Student: A tryptophan on a target loop has several binder side chains gathered around it. What makes a good binder for that site? The target is D,D-heptose 1,7-bisphosphate phosphatase from unclassified Gammaproteobacteria.

Its sequence is: MPKTSTKPIILDRDGVINEDLWGYVTRKEEFKPISGSLKAIQKLTAAGFTVVVATNQACISKKIINKKQLDAVHEYMSSLVQEAGGKIDCIVFCPHAPKDNCSCRKPETGLLIEIEERIGSSLKNSFFIGDKESDLLCATRHGCIPLLVETGYGGKTLTSKHCPPKERCFKDLMDAVSYVLES

The starting 92-residue minibinder is: GEGEDVSEEEFEKFLEMDLDDFKKLLSDEESLEKYINLIRYVLREAKKGNLSREQVKRFYMKVRYVDDFTPQYDELFELDIELNKLAKIYRQ

Predicted complex (target, then binder):
């Protein structure tokens, strides 16, 4: 389906929208938005973007939390975005650990395929904003345009051979979104 | 366990290792065995109280960074469960 009727943008969750804990986000009290991230999503919504989230959540397979607990974290995230005037149109997650050899855990592209099925539009040439090498590879493999933020693991990811050119590297989500809105 | 082959000096070198080199530990069976032994070392020494909060944090963050590329070994999965328990304790 051509994307001329939608403007999707893909966001990673941890290290992009919220602070990346050393541990997993297991309950809403541990979900702490990075300064500016909620406003950045509001700006995307106001500009007519379909905002989608693609996140690896091995905490499920590792039995740290169950799906109901993850759903509660995602409901809280959505409510914070709504309070800021934005909207997250779709959230997809991979529940698997690396040992599960699934097709959805980033850098595999299964989460992006699931998004396309849900929104009825291709993600090709859409921006994918992430902080890890797995985000950049997932984007490239699916024909998306990777943008790197330096929050989360992004400072370390700057040394990756998969790091985008410096004009597609940003301090945080708000900075990346400013670039997206001027494009 | 097998982590007994890792010296304090070797651990410090791994903490200073950049993420691309750390990721290379996952590239073959010999390097993977070093990675496994490093995790065992951290679990053992942290239980003894021999590691600082910063050392545990730095090591854990490297493990989480490479997590998406970690091979399919049942042993690594079990060690990862224990490492997450450790991280929860030290994070507080």
């Amino acid at each position: 389906m051509p994307k001329t009727s939608t403007k999707p943008i893909i966001l990673d969750r941890d290290g992009v929208i919220n602070e990346d804990l050393w541990g997993y986000v297991t309950r809403k009290e541990e979900f702490k938005p990075i300064s500016g991230s909620l406003k950045a999503i509001q700006k995307l919504t106001a500009a007519g973007f379909t905002v989608v989230v693609a996140t690896n959540q091995a905490c499920i397979s590792k039995k740290i939390i169950n799906k109901k607990q993850l759903d509660a974290v995602h409901e809280y995230m959505s409510s914070l975005v709504q309070e800021a005037g934005g909207k997250i149109d779709c959230i997809v997650f991979c529940p698997h650990a690396p040992k599960d050899n699934c097709s959805c855990r980033k850098p595999e592209t299964g989460l992006l395929i699931e998004i396309e099925e849900r929104i009825g539009s291709s993600l090709k040439n859409s921006f994918f904003i992430g902080d890890k090498e797995s985000d950049l590879l997932c984007a490239t493999r699916h024909g998306c345009i990777p943008l790197l933020v330096e929050t989360g693991y992004g400072g370390k990811t700057l040394t990756s051979k998969h790091c985008p050119p410096k004009e597609r590297c940003f301090k945080d989500l708000m900075d990346a979104v400013s670039y997206v809105l001027e494009s | 366990g097998e982590g007994e082959d890792v010296s304090e000096e070797e651990f410090e070198k791994f903490l200073e290792m950049d993420l691309d080199d750390f990721k290379k530990l996952l590239s073959d069976e010999e390097s993977l065995e070093k990675y496994i032994n490093l995790i065992r070392y951290v679990l053992r020494e942290a239980k003894k109280g021999n590691l600082s909060r910063e050392q545990v944090k730095r090591f854990y963050m490297k493990v989480r960074y490479v997590d998406d590329f970690t091979p399919q070994y049942d042993e690594l999965f079990e060690l990862d469960i224990e490492l997450n328990k450790l991280a929860k304790i030290y994070r507080q």

Tutor: That is the target's Trp22, which the binder meets with its fourth and fifth helices. Every structure and binding effect we discuss is computed, not measured.

Student: The binder's Arg91, in helix 5, lies against Trp22 and forms a salt bridge with target Glu30. How does R91Q affect the predicted favourability of binding?

Tutor: It is essentially unaffected. Glutamine still touches Trp22 and hydrogen-bonds to its backbone, which may offset the lost salt bridge. We keep the starting design.

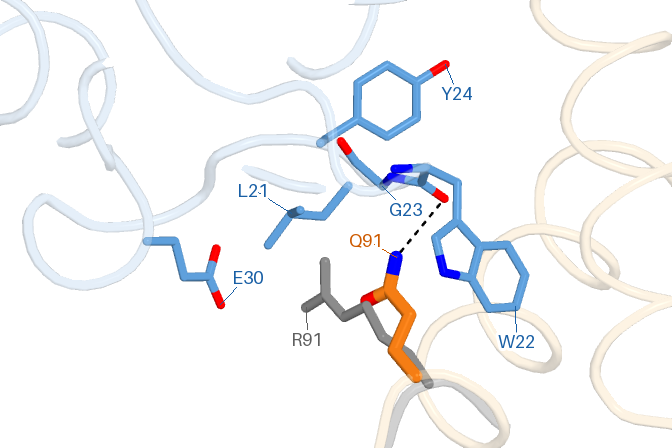
R91Q beside target Trp22 and Glu30, with the old side chain gray, the new one orange and target residues blue. These views use one predicted model apiece and draw its polar contacts as dashes; the text counts only contacts that most of the models share.

Student: Binder Asp67, ending helix 4, pairs with target Lys62 and Arg105, while Thr70 in the following loop grazes target Pro98. Is D67P+T70I an upgrade or a downgrade?

Tutor: A large predicted downgrade, with no reliable placement of the binder. Proline may distort the helix end, but the two changes can't be judged separately.

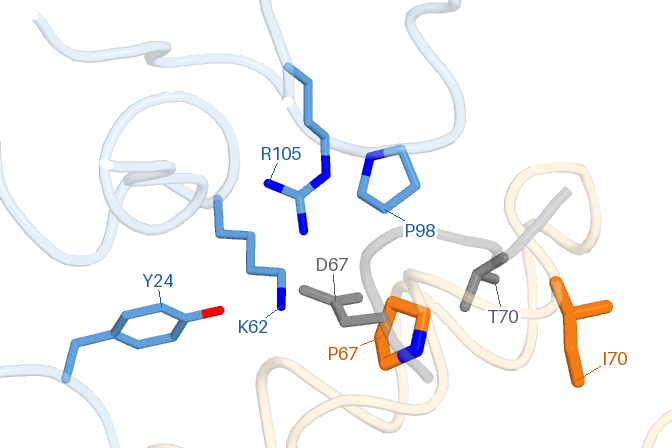
D67P+T70I near target Lys62, Pro98 and Arg105.

Student: Binder Val56, in helix 4, only brushes target Trp22. Would switching to V56N improve our design?

Tutor: No, it's predicted to be a lateral change. Asparagine settles against Trp22, but binder Met61 loses its contact with that residue, so the effects may cancel.

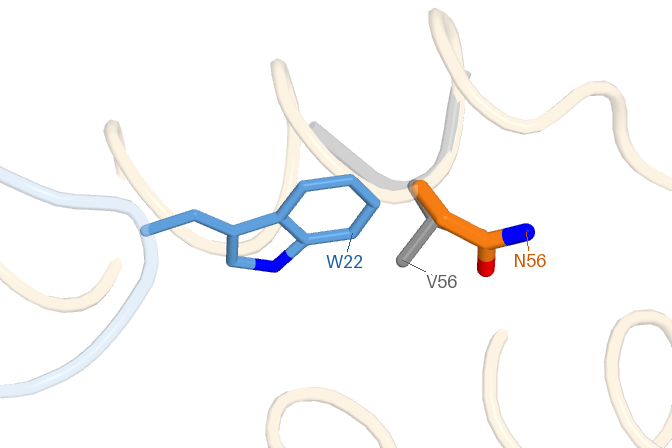
V56N beside target Trp22.

Student: I only have budget for variants that improve binding. Binder Tyr90, in helix 5, rests on target Trp22. Does Y90R qualify?

Tutor: It doesn't; predicted binding goes down. The complex is too uncertain to show new contacts. An aromatic ring may suit the tryptophan, or support the binder's helix, better than a flexible, charged chain.

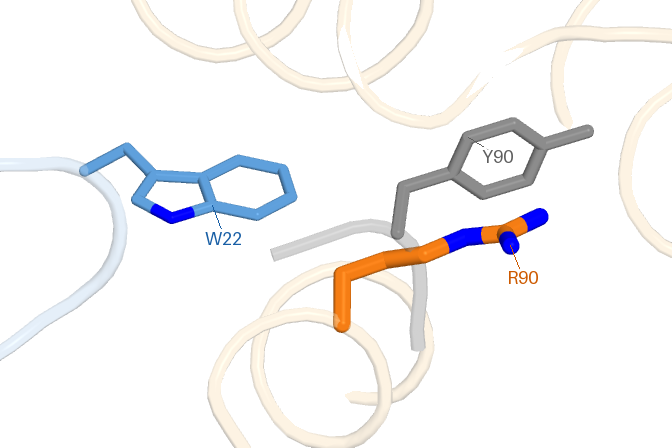
Y90R beside target Trp22.

Student: Binder Asn84, also in helix 5, sits against target Tyr24 and Ile64. What does N84D do to the favourability of binding?

Tutor: It goes up in the prediction, making this the best design so far. Aspartate keeps both contacts and adds a salt bridge to target Lys62, probably helping by supplying charge in nearly the same shape. Binder Asp67 gives up its own bridge to Lys62, while binder Asp68 gains one to target Lys132.

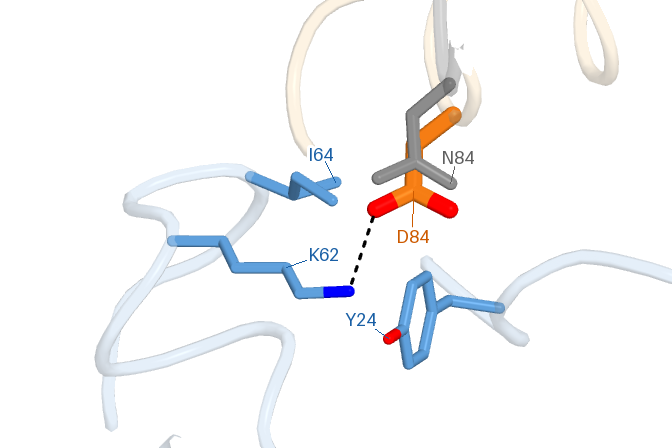
N84D among target Tyr24, Lys62 and Ile64.

Student: With N84D carried forward, binder Arg64 in helix 4 hydrogen-bonds to the backbone of target Lys132 and sits near the similarly charged Lys62. Is R64D an upgrade or a downgrade?

Tutor: Neither; it is modelled as a sideways move. Aspartate touches and hydrogen-bonds to target Tyr153 but approaches target Asp20, apparently exchanging one repulsion for another.

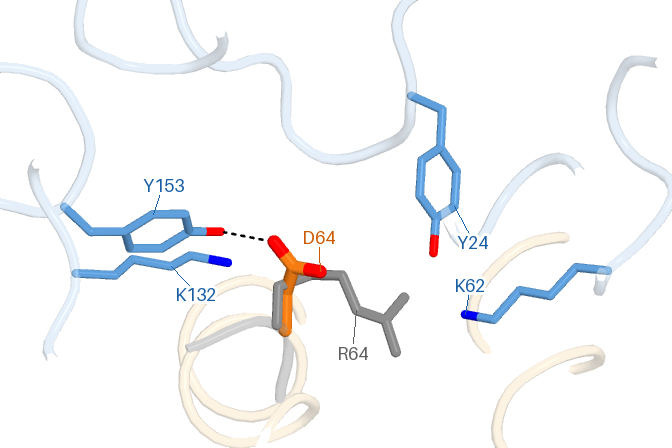
R64D near target Lys62, Lys132 and Tyr153.

Student: Binder Tyr60, in helix 4, covers target Trp22 and Gly23. Would swapping the best design so far for the Y60I variant help?

Tutor: No, predicted binding stays level. Isoleucine keeps Trp22 and loses Gly23, while binder Asp80 and Asp84 gain hydrogen bonds to target Tyr24. A smaller hydrophobic side chain seems adequate here.

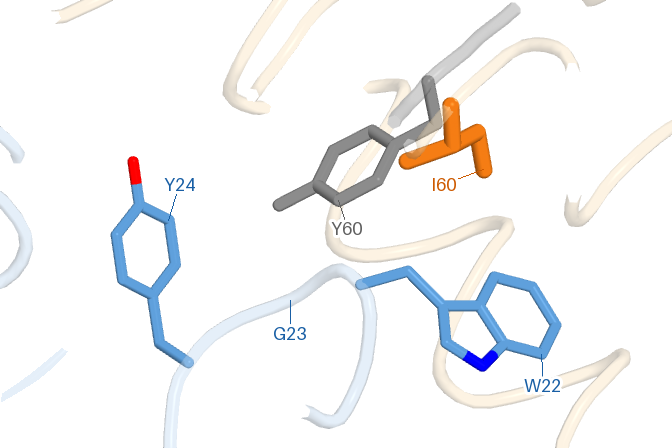
Y60I beside target Trp22, Gly23 and Tyr24.

Student: Binder Tyr65, in helix 4, contacts target Lys132, Tyr153 and Thr157, hydrogen-bonding to the last. Does Y65H earn a place in my budget?

Tutor: It doesn't; computed binding is flat. Histidine preserves those interactions and also touches target Lys156, suggesting that either polar ring can do the job.

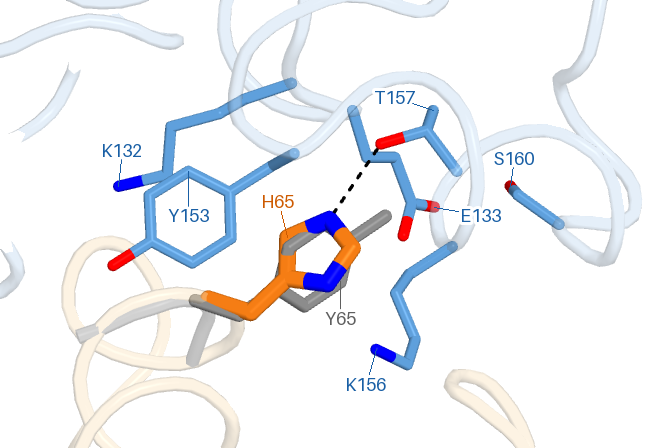
Y65H among target Lys132, Tyr153, Lys156 and Thr157.

Student: Binder Arg91 now lies against target Leu21 and Trp22. How is the favourability of binding affected by R91K?

Tutor: The prediction hardly moves. Lysine retains only the Trp22 contact. Taken with the glutamine variant, this suggests that arginine's particular head group is dispensable.

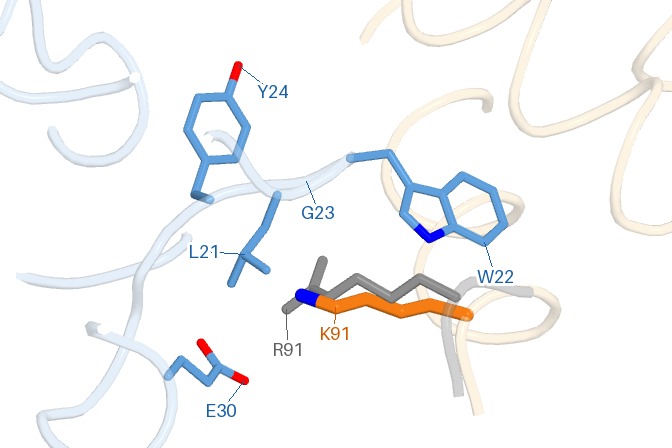
R91K near target Leu21, Trp22 and Glu30.

Student: The binder's Asp20, in helix 2, is near target Glu133, another acid. Its loop residue Asp68 hydrogen-bonds to target Asn56 and Ser134 and pairs with target Arg105 and Lys132. Is D20K+D68E an upgrade or a downgrade?

Tutor: A predicted downgrade. Lys20 finds no lasting partner. Glu68 keeps the Arg105 bridge and touches target Pro107 and Ser134, but loses both hydrogen bonds and the Lys132 bridge. Glutamate's extra carbon may spoil a close polar fit, although neither change is tested alone.

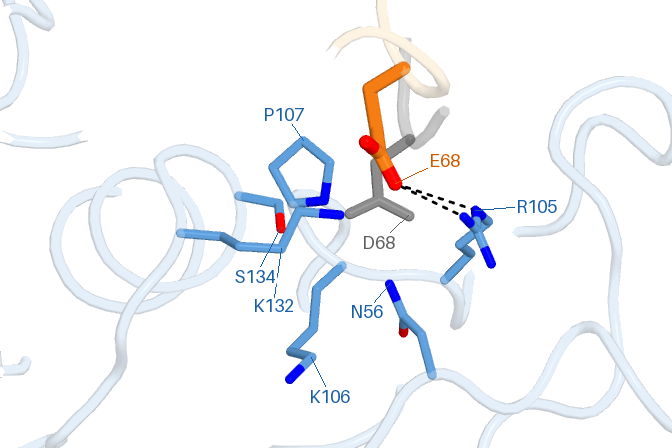
D68E among target Asn56, Arg105, Lys132 and Ser134.

Student: Neither binder Arg58, in helix 4, nor binder Tyr73, in the loop, contacts the target consistently. Would moving to R58E+Y73S improve our design?

Tutor: Yes, an improvement is predicted, and this becomes the best design so far. Glu58 forms a salt bridge with target Lys156, while Ser73 just reaches target Lys99. The new charge pair is a plausible reason, but the gain belongs to the two changes together. Binder Asp68 also loses its bridge to target Lys132.

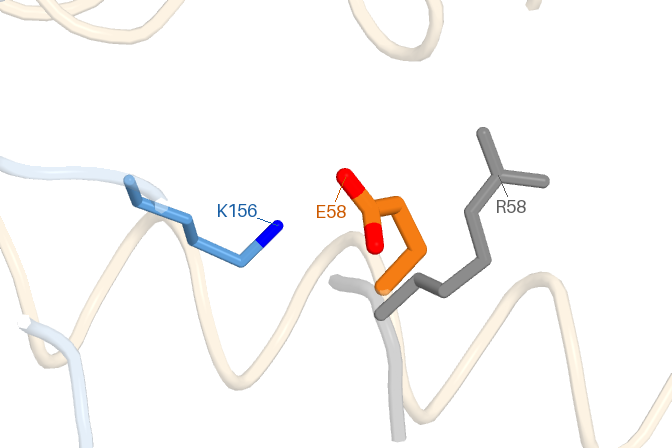
R58E beside target Lys156.

Student: With that pair included, binder Arg64 still sits near target Lys62 and bonds to the backbone of target Lys132. How does R64D affect the favourability of binding now?

Tutor: Again the prediction is about the same. Aspartate gains the hydrogen bond to target Tyr153 along with the proximity to target Asp20, so the trade still seems even. Arg64 stays.

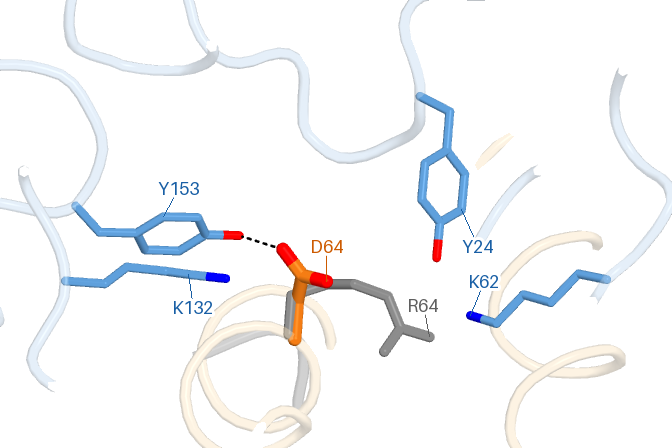
R64D with target Lys62, Lys132 and Tyr153.

Student: Binder Lys57, in helix 4, leans on target Trp22, and binder Asp67 pairs with target Arg105. Is K57W+D67Q an upgrade or a downgrade?

Tutor: A downgrade in predicted binding. Trp57 still touches Trp22, but Gln67 only skims Arg105 and its surroundings. Binder Tyr60, Met61 and Arg64 each lose an interaction too. Helix 4 may sit less well, though either change could be responsible.

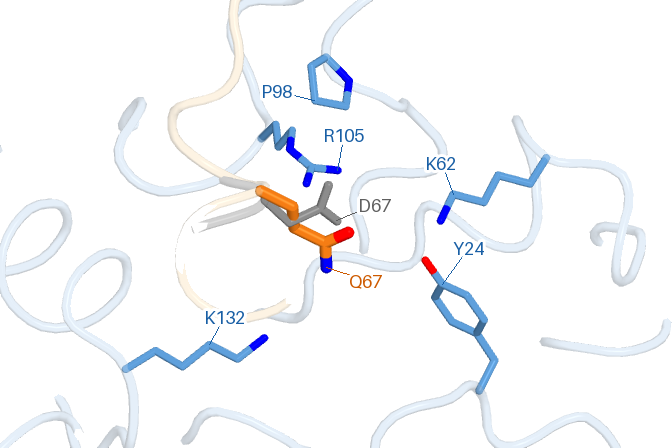
D67Q near target Lys62, Pro98 and Arg105.

Student: Binder Asp84 has its salt bridge to target Lys62. If I pay only for better binding, does D84A qualify?

Tutor: It doesn't; predicted binding falls sharply. Alanine loses the bridge and scarcely reaches target Ile64. Since aspartate also beats asparagine, negative charge at this position probably matters.

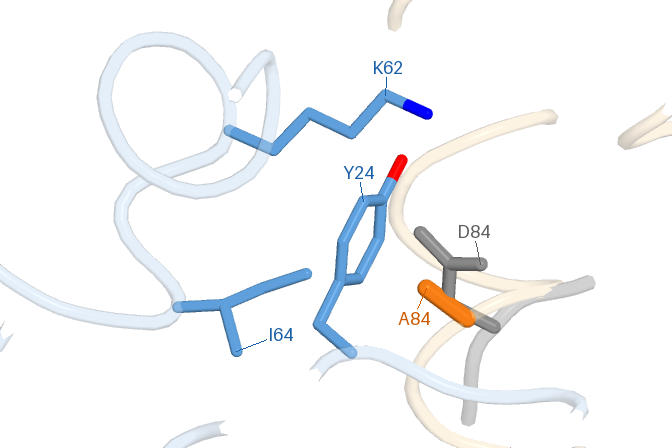
D84A among target Tyr24, Lys62 and Ile64.

Student: Binder Phe77, in helix 5, nestles against target Lys62, Ala97 and Lys99. What happens to the favourability of binding with F77I?

Tutor: It drops a long way in the prediction. Isoleucine keeps only Lys99, and binder Asp67 loses its bridge to target Arg105. Lysines have long hydrocarbon stems, which a broad ring probably covers better than a short, branched chain.

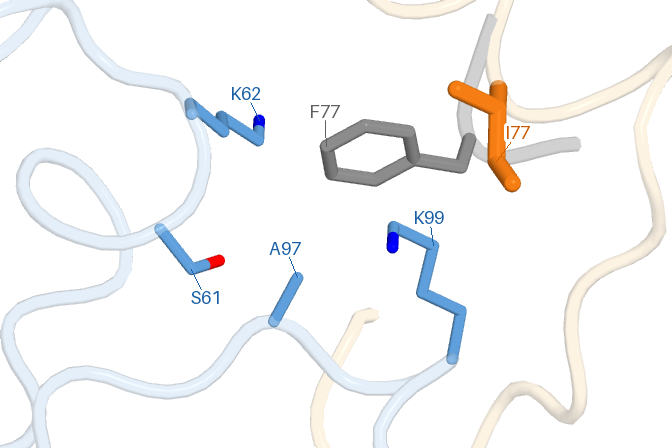
F77I among target Lys62, Ala97 and Lys99.

Student: Back to binder Lys57, against target Trp22. Is K57A an upgrade or a downgrade?

Tutor: A computed downgrade. Alanine still touches Trp22, so the contacts alone don't explain it. Lysine's longer chain may cover more of the ring.

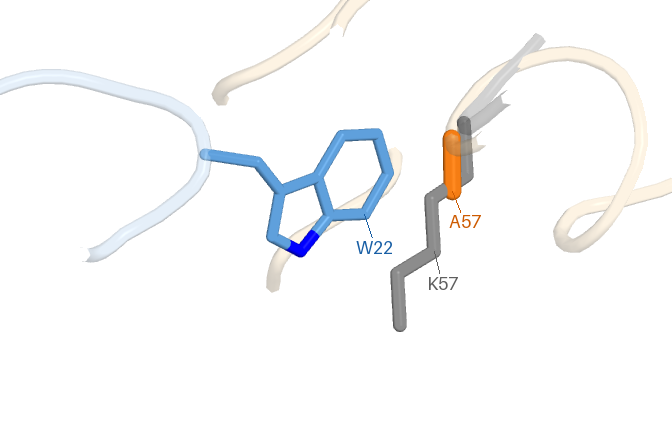
K57A beside target Trp22.

Student: And binder Asp67, paired with target Arg105? Would swapping in D67A improve the best design so far?

Tutor: No, the predicted change is lateral. Alanine makes only glancing contact with target Pro98 and Arg105, so this salt bridge appears dispensable. Its loss alone is therefore unlikely to explain the setbacks in the variants carrying proline or glutamine here.

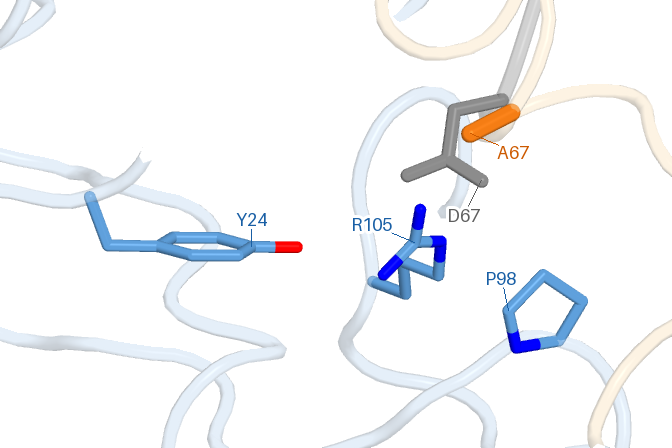
D67A near target Tyr24, Pro98 and Arg105.

Student: Binder Leu86, in helix 5, has no persistent contact with the target. Does L86V qualify for my budget?

Tutor: It qualifies; predicted binding goes up, and the change is kept. Valine has no persistent target contact either, though binder Gln72 replaces binder Thr70 against target Pro98. The contacts offer no clear explanation; altered packing within the binder is one possibility.

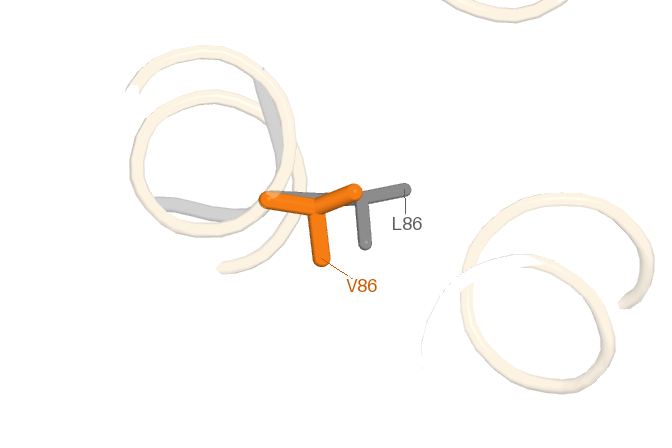
L86V, with no target residue close enough to be drawn.

Student: Which design comes out best overall?

Tutor: The one carrying R58E+Y73S+N84D+L86V, which is predicted to bind far better than the start, with a confidently modelled interface.

Its sequence is: GEGEDVSEEEFEKFLEMDLDDFKKLLSDEESLEKYINLIRYVLREAKKGNLSREQVKEFYMKVRYVDDFTPQSDELFELDIELDKVAKIYRQ

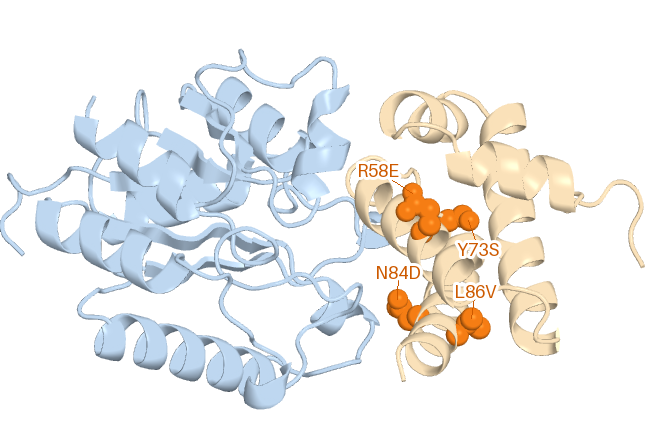
The whole final complex, with the target pale blue, the binder pale orange and side chains that differ from the start as orange spheres.

Student: So what does this target want from a binder?

Tutor: The predictions most clearly favor two binder residues around target Lys62: aspartate at 84 to pair with its charge, and phenylalanine at 77 to lie across it and target Ala97 and Lys99. Around target Trp22, they prefer binder Lys57 to alanine and Tyr90 to arginine, although Tyr90 is not among the final design's contacts.

They also favor binder Glu58, facing target Lys156, together with Ser73, and keeping the short Asp68 beside target Asn56, Arg105 and Ser134. Both lessons rest on paired changes. Valine is preferred at binder position 86, for unclear reasons.

Binder positions 56, 60, 64, 65 and 91 tolerate the alternatives tried, and 67 tolerates alanine, so a visible contact isn't always an important one. Above all, the predictions argue against removing the acid at 84, replacing the ring at 77 with isoleucine, or combining proline at 67 with isoleucine at 70.